# Substitutions in a minibinder against Protein Abitram

The target is Protein Abitram from *Plectus sambesii*.

Target sequence: MVECAISSHRSSLDRNFTRFSPQDATDEDASFLAHPSGVIVVILSSRHPALAKTINQVDFNVNKKKHRGVDRSQQTVIGKGKKGGLQLLPVTRLCLIKCADGSEYPLRAGVKGTLIEVNDRLLTEPTLMQTSRENKGFIALIMPKGNETKDMVNESDSL

Starting binder sequence: SEEEPDDENYLEYVVIRRPIRYLGFSENDPKAKAYLEEIRSNPGSEKAQRIRRAIAEEIKRILRQ

Backbone model:
Amino acid sequence: MVECAISSHRSSLDRNFTRFSPQDATDEDASFLAHPSGVIVVILSSRHPALAKTINQVDFNVNKKKHRGVDRSQQTVIGKGKKGGLQLLPVTRLCLIKCADGSEYPLRAGVKGTLIEVNDRLLTEPTLMQTSRENKGFIALIMPKGNETKDMVNESDSL
Amino acid sequence: SEEEPDDENYLEYVVIRRPIRYLGFSENDPKAKAYLEEIRSNPGSEKAQRIRRAIAEEIKRILRQ
């Protein structure tokens, strides 16, 4: 059996967060860190193709492909703690990652829940996504609704 | 220059800063930093667990608006 070999010399991240893959995620573009409080931190996956490029912009538009001249596409998805925050489905786009070579990568929430906040620092320092991926470059905080993180734990008592 | 704590506790601080603020501390409050230090140094302690539960309840309270 593999014991927890990293417990003797591990970062605060691995002490206080659990890495997991949401059951309803349709891609591996994001990675997810669960905090004991129930908050999920969204970070860019270590395998994301944008990491091999220069990320020069992060656009936190909600999935607004139905715009018809309304300027909502330029608004942030930030709930700012207002009245329950933005409600997310696993396929909801959190942001669009734009690279210097013109590539664009949508990043989806991967979980059902409430958006607590996005990392506003990425608006001015988008390269933090790559230079500080698991720290200052985090993307968003989500409070999952229902049992997304509990899918690894049987919530319905079978007895 | 804007210098948030650039250390291994950064993400946990980001997670808990809002509920800590609603519990009456500023984001740079030494008591908030002491809470982080307790969680980091003694993650299995009863004190660390009480702090995490209080944070979780405050987050839930904020989101039930």
């Amino acid at each position: 059996m593999v014991e927890c070999a990293i417990s003797s010399h591990r970062s605060s991240l691995d002490r206080n967060f659990t890495r997991f893959s949401p059951q309803d995620a349709t891609d591996e573009d994001a990675s997810f860190l669960a905090h004991p409080s129930g908050v999920i931190v969204v970070i860019l996956s270590s395998r994301h193709p944008a990491l091999a490029k220069t990320i020069n912009q992060v656009d936190f538009n909600v999935n607004k492909k139905k715009h018809r001249g309304v300027d909502r596409s330029q608004q942030t998805v930030i709930g700012k703690g207002k009245k329950g925050g933005l409600q997310l489905l696993p396929v909801t786009r959190l942001c669009l990652i734009k690279c210097a070579d013109g590539s664009e990568y949508p990043l989806r929430a991967g979980v059902k829940g409430t958006l607590i906040e996005v990392n506003d620092r990425l608006l001015t320092e988008p390269t933090l996504m790559q230079t500080s991926r698991e720290n200052k470059g985090f993307i968003a905080l989500i409070m999952p609704k229902g049992n997304e993180t509990k899918d690894m734990v049987n919530e319905s008592d079978s007895l | 220059s804007e210098e948030e704590p650039d250390d291994e506790n950064y993400l946990e601080y980001v997670v808990i800063r809002r509920p800590i603020r609603y519990l009456g501390f500023s984001e740079n409050d030494p008591k908030a930093k002491a809470y982080l230090e307790e969680i980091r140094s003694n993650p299995g302690s009863e004190k660390a667990q009480r702090i995490r539960r209080a944070i979780a309840e405050e987050i839930k309270r904020i989101l039930r608006q």

Nothing here comes from an experiment: all structures and effects on binding are computed predictions.

## Ala56Val

The starting design is the first reference. Its Ala56, in helix 3, rests against target Ser37. With valine here, predicted affinity is about the same, and alanine stays.

The binder adopts a different pose, in which Val56 meets target Ile116 and Leu141. These are suitable hydrophobic partners, but the rearrangement may cost as much as they offer.

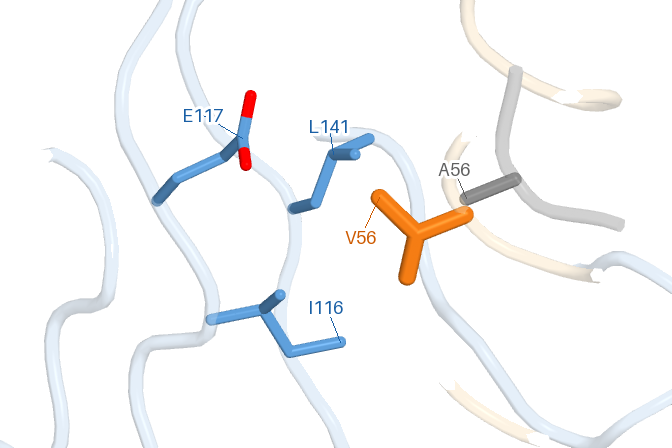
Ala56Val with target Ile116, Glu117 and Leu141, the old binder overlaid on the new pose (old side chain gray, new one orange, target residues blue). These views use one predicted model apiece and draw its polar contacts as dashes; the text goes by what most predictions agree on, which may be fewer bonds.

## Glu12Leu

Glu12, in binder helix 1, lies against target Phe17 and His35 and hydrogen-bonds to the histidine. The leucine mutant is a poorer predicted binder and is dropped.

It cannot be placed on the target with confidence, so its contacts are unknown. A leucine side chain cannot form hydrogen bonds, which suggests that nonpolar bulk is no substitute for the carboxylate's link to His35.

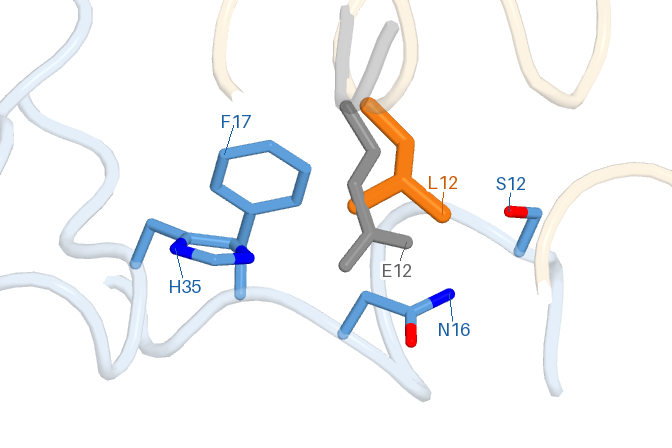
Glu12Leu with target Ser12, Asn16, Phe17 and His35.

## Arg40Asn

Arg40, in binder helix 2, has no consistent partner on the target. Replacing it with asparagine leaves the modelled interaction about as strong, and the reference stands.

The pose shifts, and Asn40 grazes target Met143. Binder Arg52 now reaches target Ile116, and binder Ile55 reaches target Val39. Added contacts evidently need not improve a design.

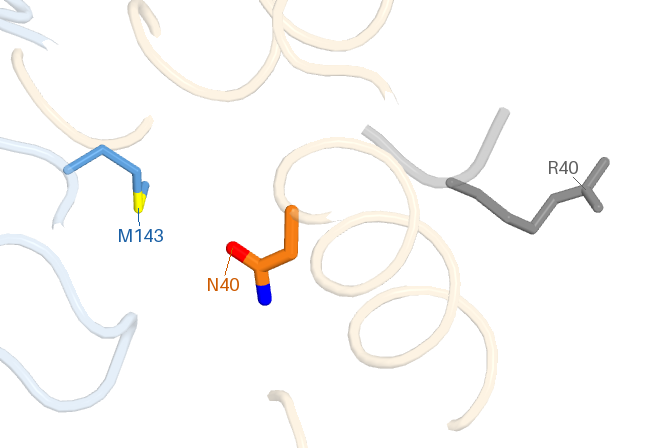
Arg40Asn with target Met143, the old binder overlaid on the new pose.

## Tyr10Leu

Binder Tyr10, in helix 1, leans on target Asn135, Lys136 and Phe138. The leucine mutant is roughly level with the reference by the score and is not kept.

The binder sits differently, and Leu10 makes no lasting contact. Either the aromatic ring contributes little, or the new pose compensates for its loss.

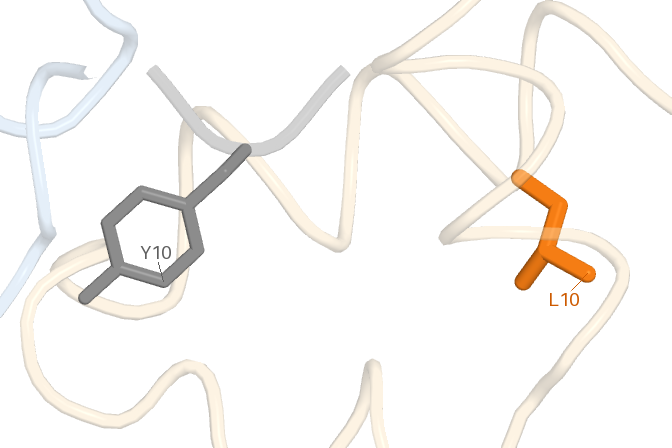
Tyr10Leu, with the old binder overlaid on the new pose and no target residue near enough to draw.

## Pro19Ala

Pro19 lies within binder helix 1 and does not reliably touch the target. Alanine here is predicted to boost binding greatly, and this mutant becomes the reference.

Ala19 only brushes target Ser37 and Val39, but the pose shifts and other contacts appear. Binder Glu8 meets target Ser11, binder Leu11 makes a backbone hydrogen bond to target Asn135, and binder Tyr22 settles against target Met143. Proline lacks the amide hydrogen needed for regular helical bonding, whereas alanine favors helices. The gain probably comes from a more regular helix 1 that presents its other residues better.

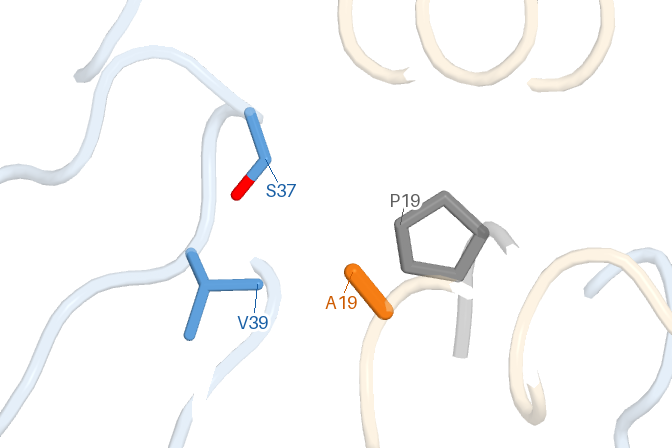
Pro19Ala with target Ser37 and Val39, the old binder overlaid on the new pose.

## Tyr22Pro

Binder Tyr22, in helix 1, now rests on target Met143. When proline takes its place, predicted affinity decreases sharply, so tyrosine is retained.

Pro22 only skims target Lys80. The binder loses the Glu8 contact with target Ser11, the Leu11 backbone bond to target Asn135 and the Ile16 contact with target His35. Its Tyr10 and Ile59 regain target Phe138 and Val39, respectively, without making up the difference. Proline probably distorts the helix, besides removing the ring that covered Met143.

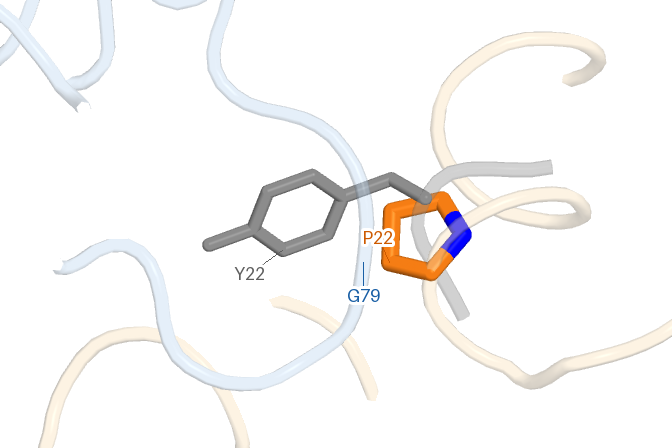
Tyr22Pro with target Gly79, the old binder overlaid on the new pose.

## Ile62Met

Ile62, in binder helix 3, makes only glancing contact with target Lys80. With methionine, the modelled interaction gets stronger, and the substitution joins Pro19Ala in the reference.

Met62 has no persistent target partner, although far along the chain binder Glu8 gains a hydrogen bond to the backbone of target Ser12. Unbranched methionine may suit the helix better than isoleucine, but the local contacts do not explain the gain.

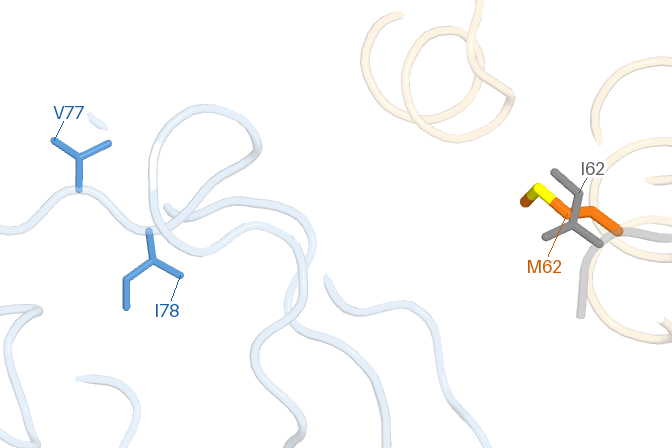
Ile62Met with target Val77 and Ile78.

## Asp7Phe

Binder Asp7, in the loop before helix 1, makes a backbone hydrogen bond to target Asn135. Phenylalanine here is predicted to diminish binding and is not carried forward.

Phe7 finds no stable contact, and the binder's Glu8 and Asn9 lose their original hydrogen bonds to target Ser12, though Glu8 forms another through its own backbone. Binder Ile59 leaves target Ser37, while binder Glu12 and Tyr22 pick up target Asn16 and Gly81, respectively. A bulky ring may reshape the loop, which would explain how changing a side chain breaks a backbone bond.

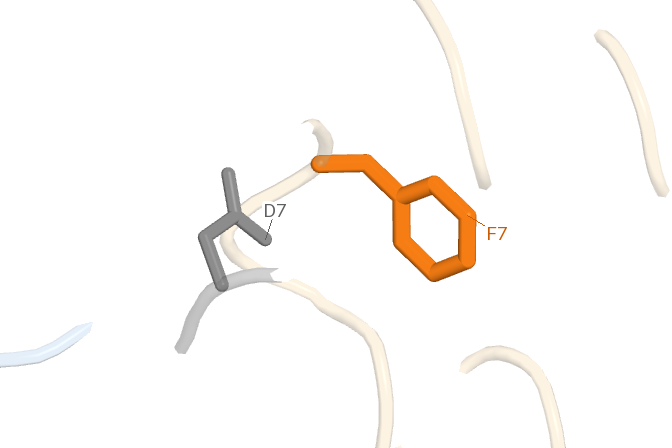
Asp7Phe, with the old binder overlaid on the new pose and no target residue within drawing range.

## Glu3Asp

Glu3 sits in the binder's N-terminal loop, with no regular hold on the target. Shortening it to aspartate makes little difference to predicted affinity, and the reference is unchanged.

Asp3 is equally unengaged. The result fits a swap that preserves charge outside the interface.

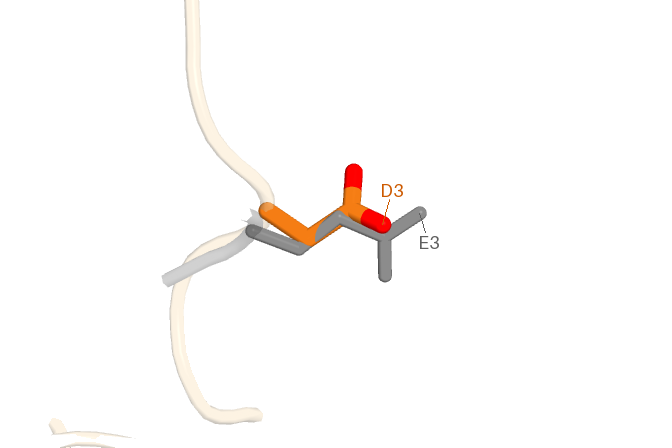
Glu3Asp, with no target residue close enough to show.

## Ile55Val

Binder Ile55, in helix 3, lightly touches target Ser37. The valine mutant is inferior by the score, so isoleucine remains.

Val55 touches Ser37 just as lightly, and the contacts leave the loss unexplained. The smaller side chain may support the binder's own fold less well.

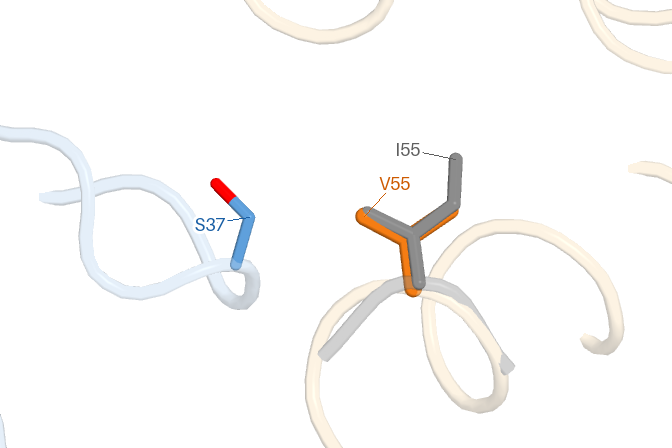
Ile55Val with target Ser37.

## Gly44Glu

Gly44, in the loop between binder helices 2 and 3, has no settled contact with the target. The glutamate mutant is about as good a predicted binder as the reference and is not adopted.

Glu44 lies against target Arg15 and forms a salt bridge with it. The attraction may be offset by the cost of shedding water and immobilizing long side chains, or by the loss of glycine's flexibility.

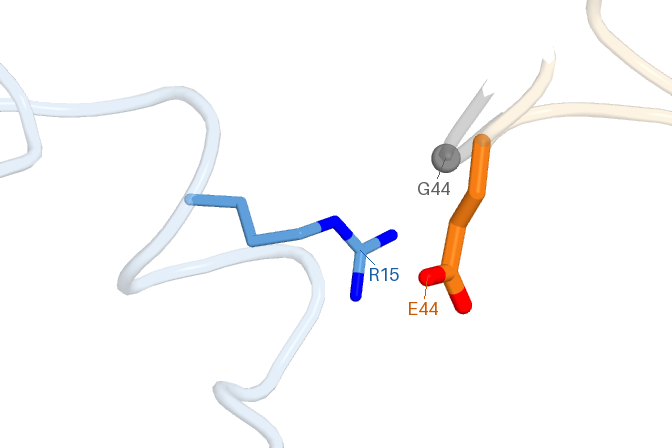
Gly44Glu with target Arg15.

## Tyr22Phe

Phenylalanine removes only the hydroxyl from binder Tyr22, the helix 1 residue next to target Met143. The modelled interaction is essentially unchanged, and the reference keeps tyrosine.

Phe22 still lies on Met143. Together with the proline result, this suggests that the hydroxyl is dispensable, and that what matters is the ring, an intact helix or both.

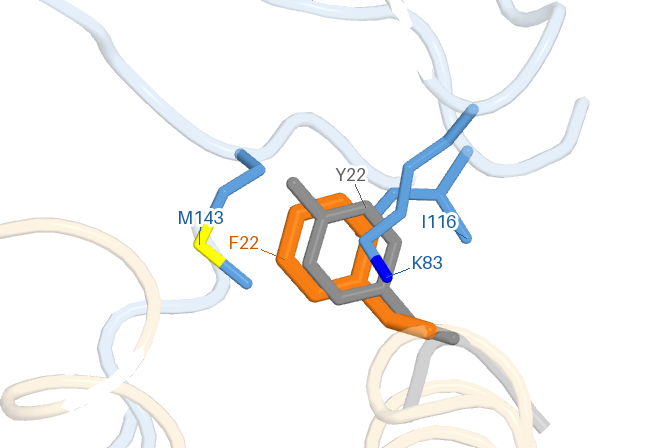
Tyr22Phe with target Lys83, Ile116 and Met143.

## Pro43Ser

Binder Pro43, in the loop after helix 2, makes no sustained contact with the target. Predicted affinity decreases with serine, and the mutant is set aside.

Ser43 grazes target Ser12 and Asn16. Binder Glu12 and Arg52 gain hydrogen bonds to target Asn16, and binder Tyr22 meets target Gly81, none of which accounts for a loss. Unlike the proline at position 19, this one may usefully stiffen a loop.

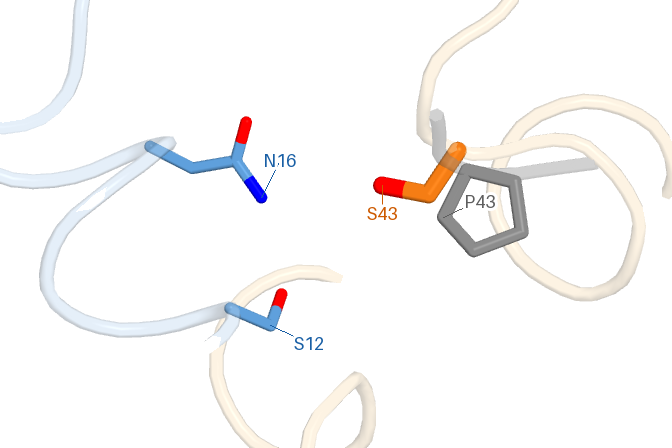
Pro43Ser with target Ser12 and Asn16.

## Ile59Val

Ile59, in binder helix 3, contacts target Ser37 and Met143. Trimming it to valine is predicted to leave binding much as it is, so isoleucine stays.

Val59 keeps Met143 but no longer reaches Ser37. The hydrophobic contact with methionine is probably the more useful of the two.

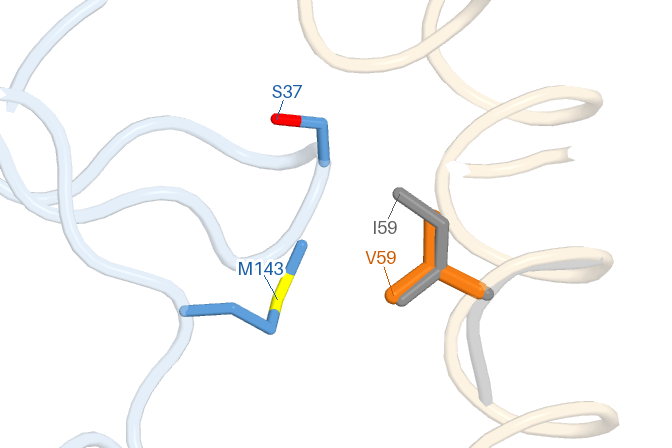
Ile59Val with target Ser37 and Met143.

## Arg18Lys

Binder Arg18, in helix 1, lies along target Ile116, Glu117 and Leu141, with a salt bridge to Glu117 and a hydrogen bond to the Ile116 backbone. With lysine the modelled interaction gets weaker, and arginine is kept.

Lys18 preserves the salt bridge and the Leu141 contact but loses Ile116 entirely. Elsewhere, target Lys136 trades binder Asp6 for Glu4 and Asp7, and Glu4 also pairs with target Arg121. Binder Glu8 loses its bond to the backbone of target Ser12, and binder Leu11 its packing against target Asn135. Charge alone seems insufficient: arginine's broad guanidinium group can engage a carboxylate and a backbone carbonyl together, which lysine does not manage here.

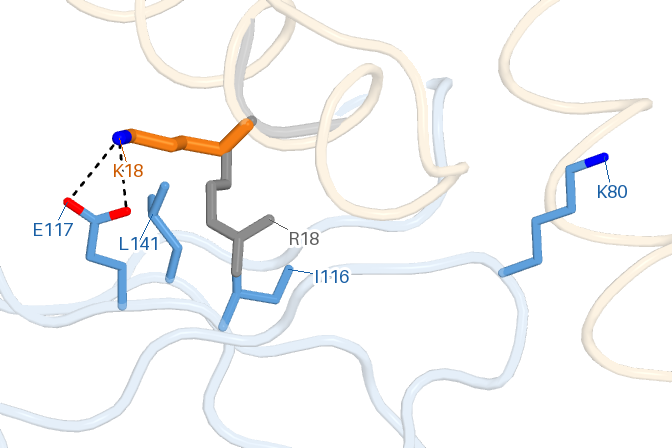
Arg18Lys with target Lys80, Ile116, Glu117 and Leu141.

## Glu12Gln

In the reference, Glu12 of helix 1 touches target Asn16, Phe17 and His35 and hydrogen-bonds to His35. Glutamine, similar in shape but neutral, gives a poorer predicted binder and is not retained.

Gln12 stays against Asn16 and Phe17 but loses His35, and binder Glu8 loses its bond to the backbone of target Ser12. Since leucine also fares worse here, the carboxylate's pairing with histidine is probably what counts.

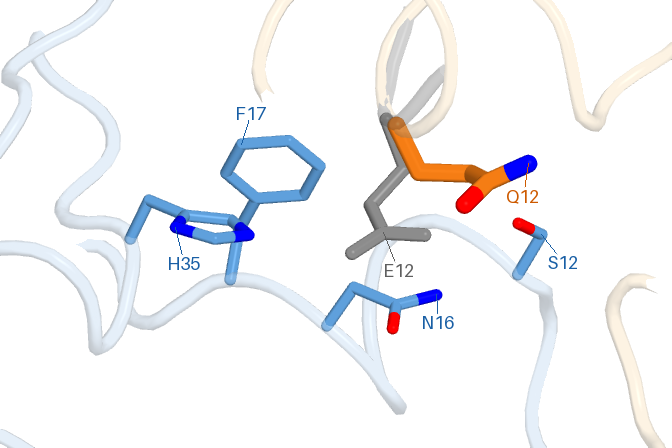
Glu12Gln with target Ser12, Asn16, Phe17 and His35.

## Pro19Ala with Ile62Met

The best design carries Pro19Ala and Ile62Met. It is a far better predicted binder than the start, and its interface is modelled with confidence.

Final binder sequence: SEEEPDDENYLEYVVIRRAIRYLGFSENDPKAKAYLEEIRSNPGSEKAQRIRRAIAEEIKRMLRQ

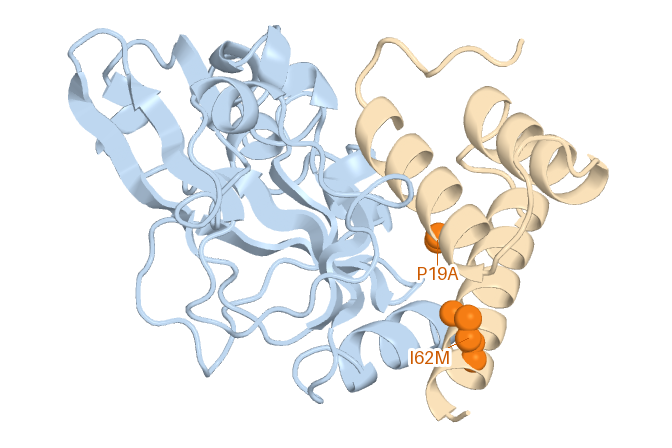
The final complex, with the target pale blue, the binder pale orange, and the side chains from Pro19Ala and Ile62Met as orange spheres.

## What this target wants from a binder

The predictions favor an interface built on a proline-free helix 1. Its nonpolar Leu11, Val14 and Val15 cover a target patch that includes Phe17, Val39, Val41 and Phe138, though no mutant tests these positions. Two charged residues add specific bonds: glutamate at binder position 12 for target His35, and arginine at 18 for target Glu117 and the Ile116 backbone. Even their close relatives, glutamine and lysine, lower predicted affinity.

Target Met143 is met by an aromatic ring at binder position 22, either tyrosine or phenylalanine, along with isoleucine or valine at 59 and Leu63. Near the start of helix 1, the binder's polar Asp6, Asp7, Glu8 and Asn9 bond with target Ser12, Asn135 and Lys136, and a bulky phenylalanine at 7 is disfavored.

Positions with little direct contact matter too. The predictions favor alanine at binder position 19, methionine at 62, proline at 43 and isoleucine at 55, probably because they shape the binder itself. Above all, they argue against proline at 19 or 22, within the helix that carries most of the interface.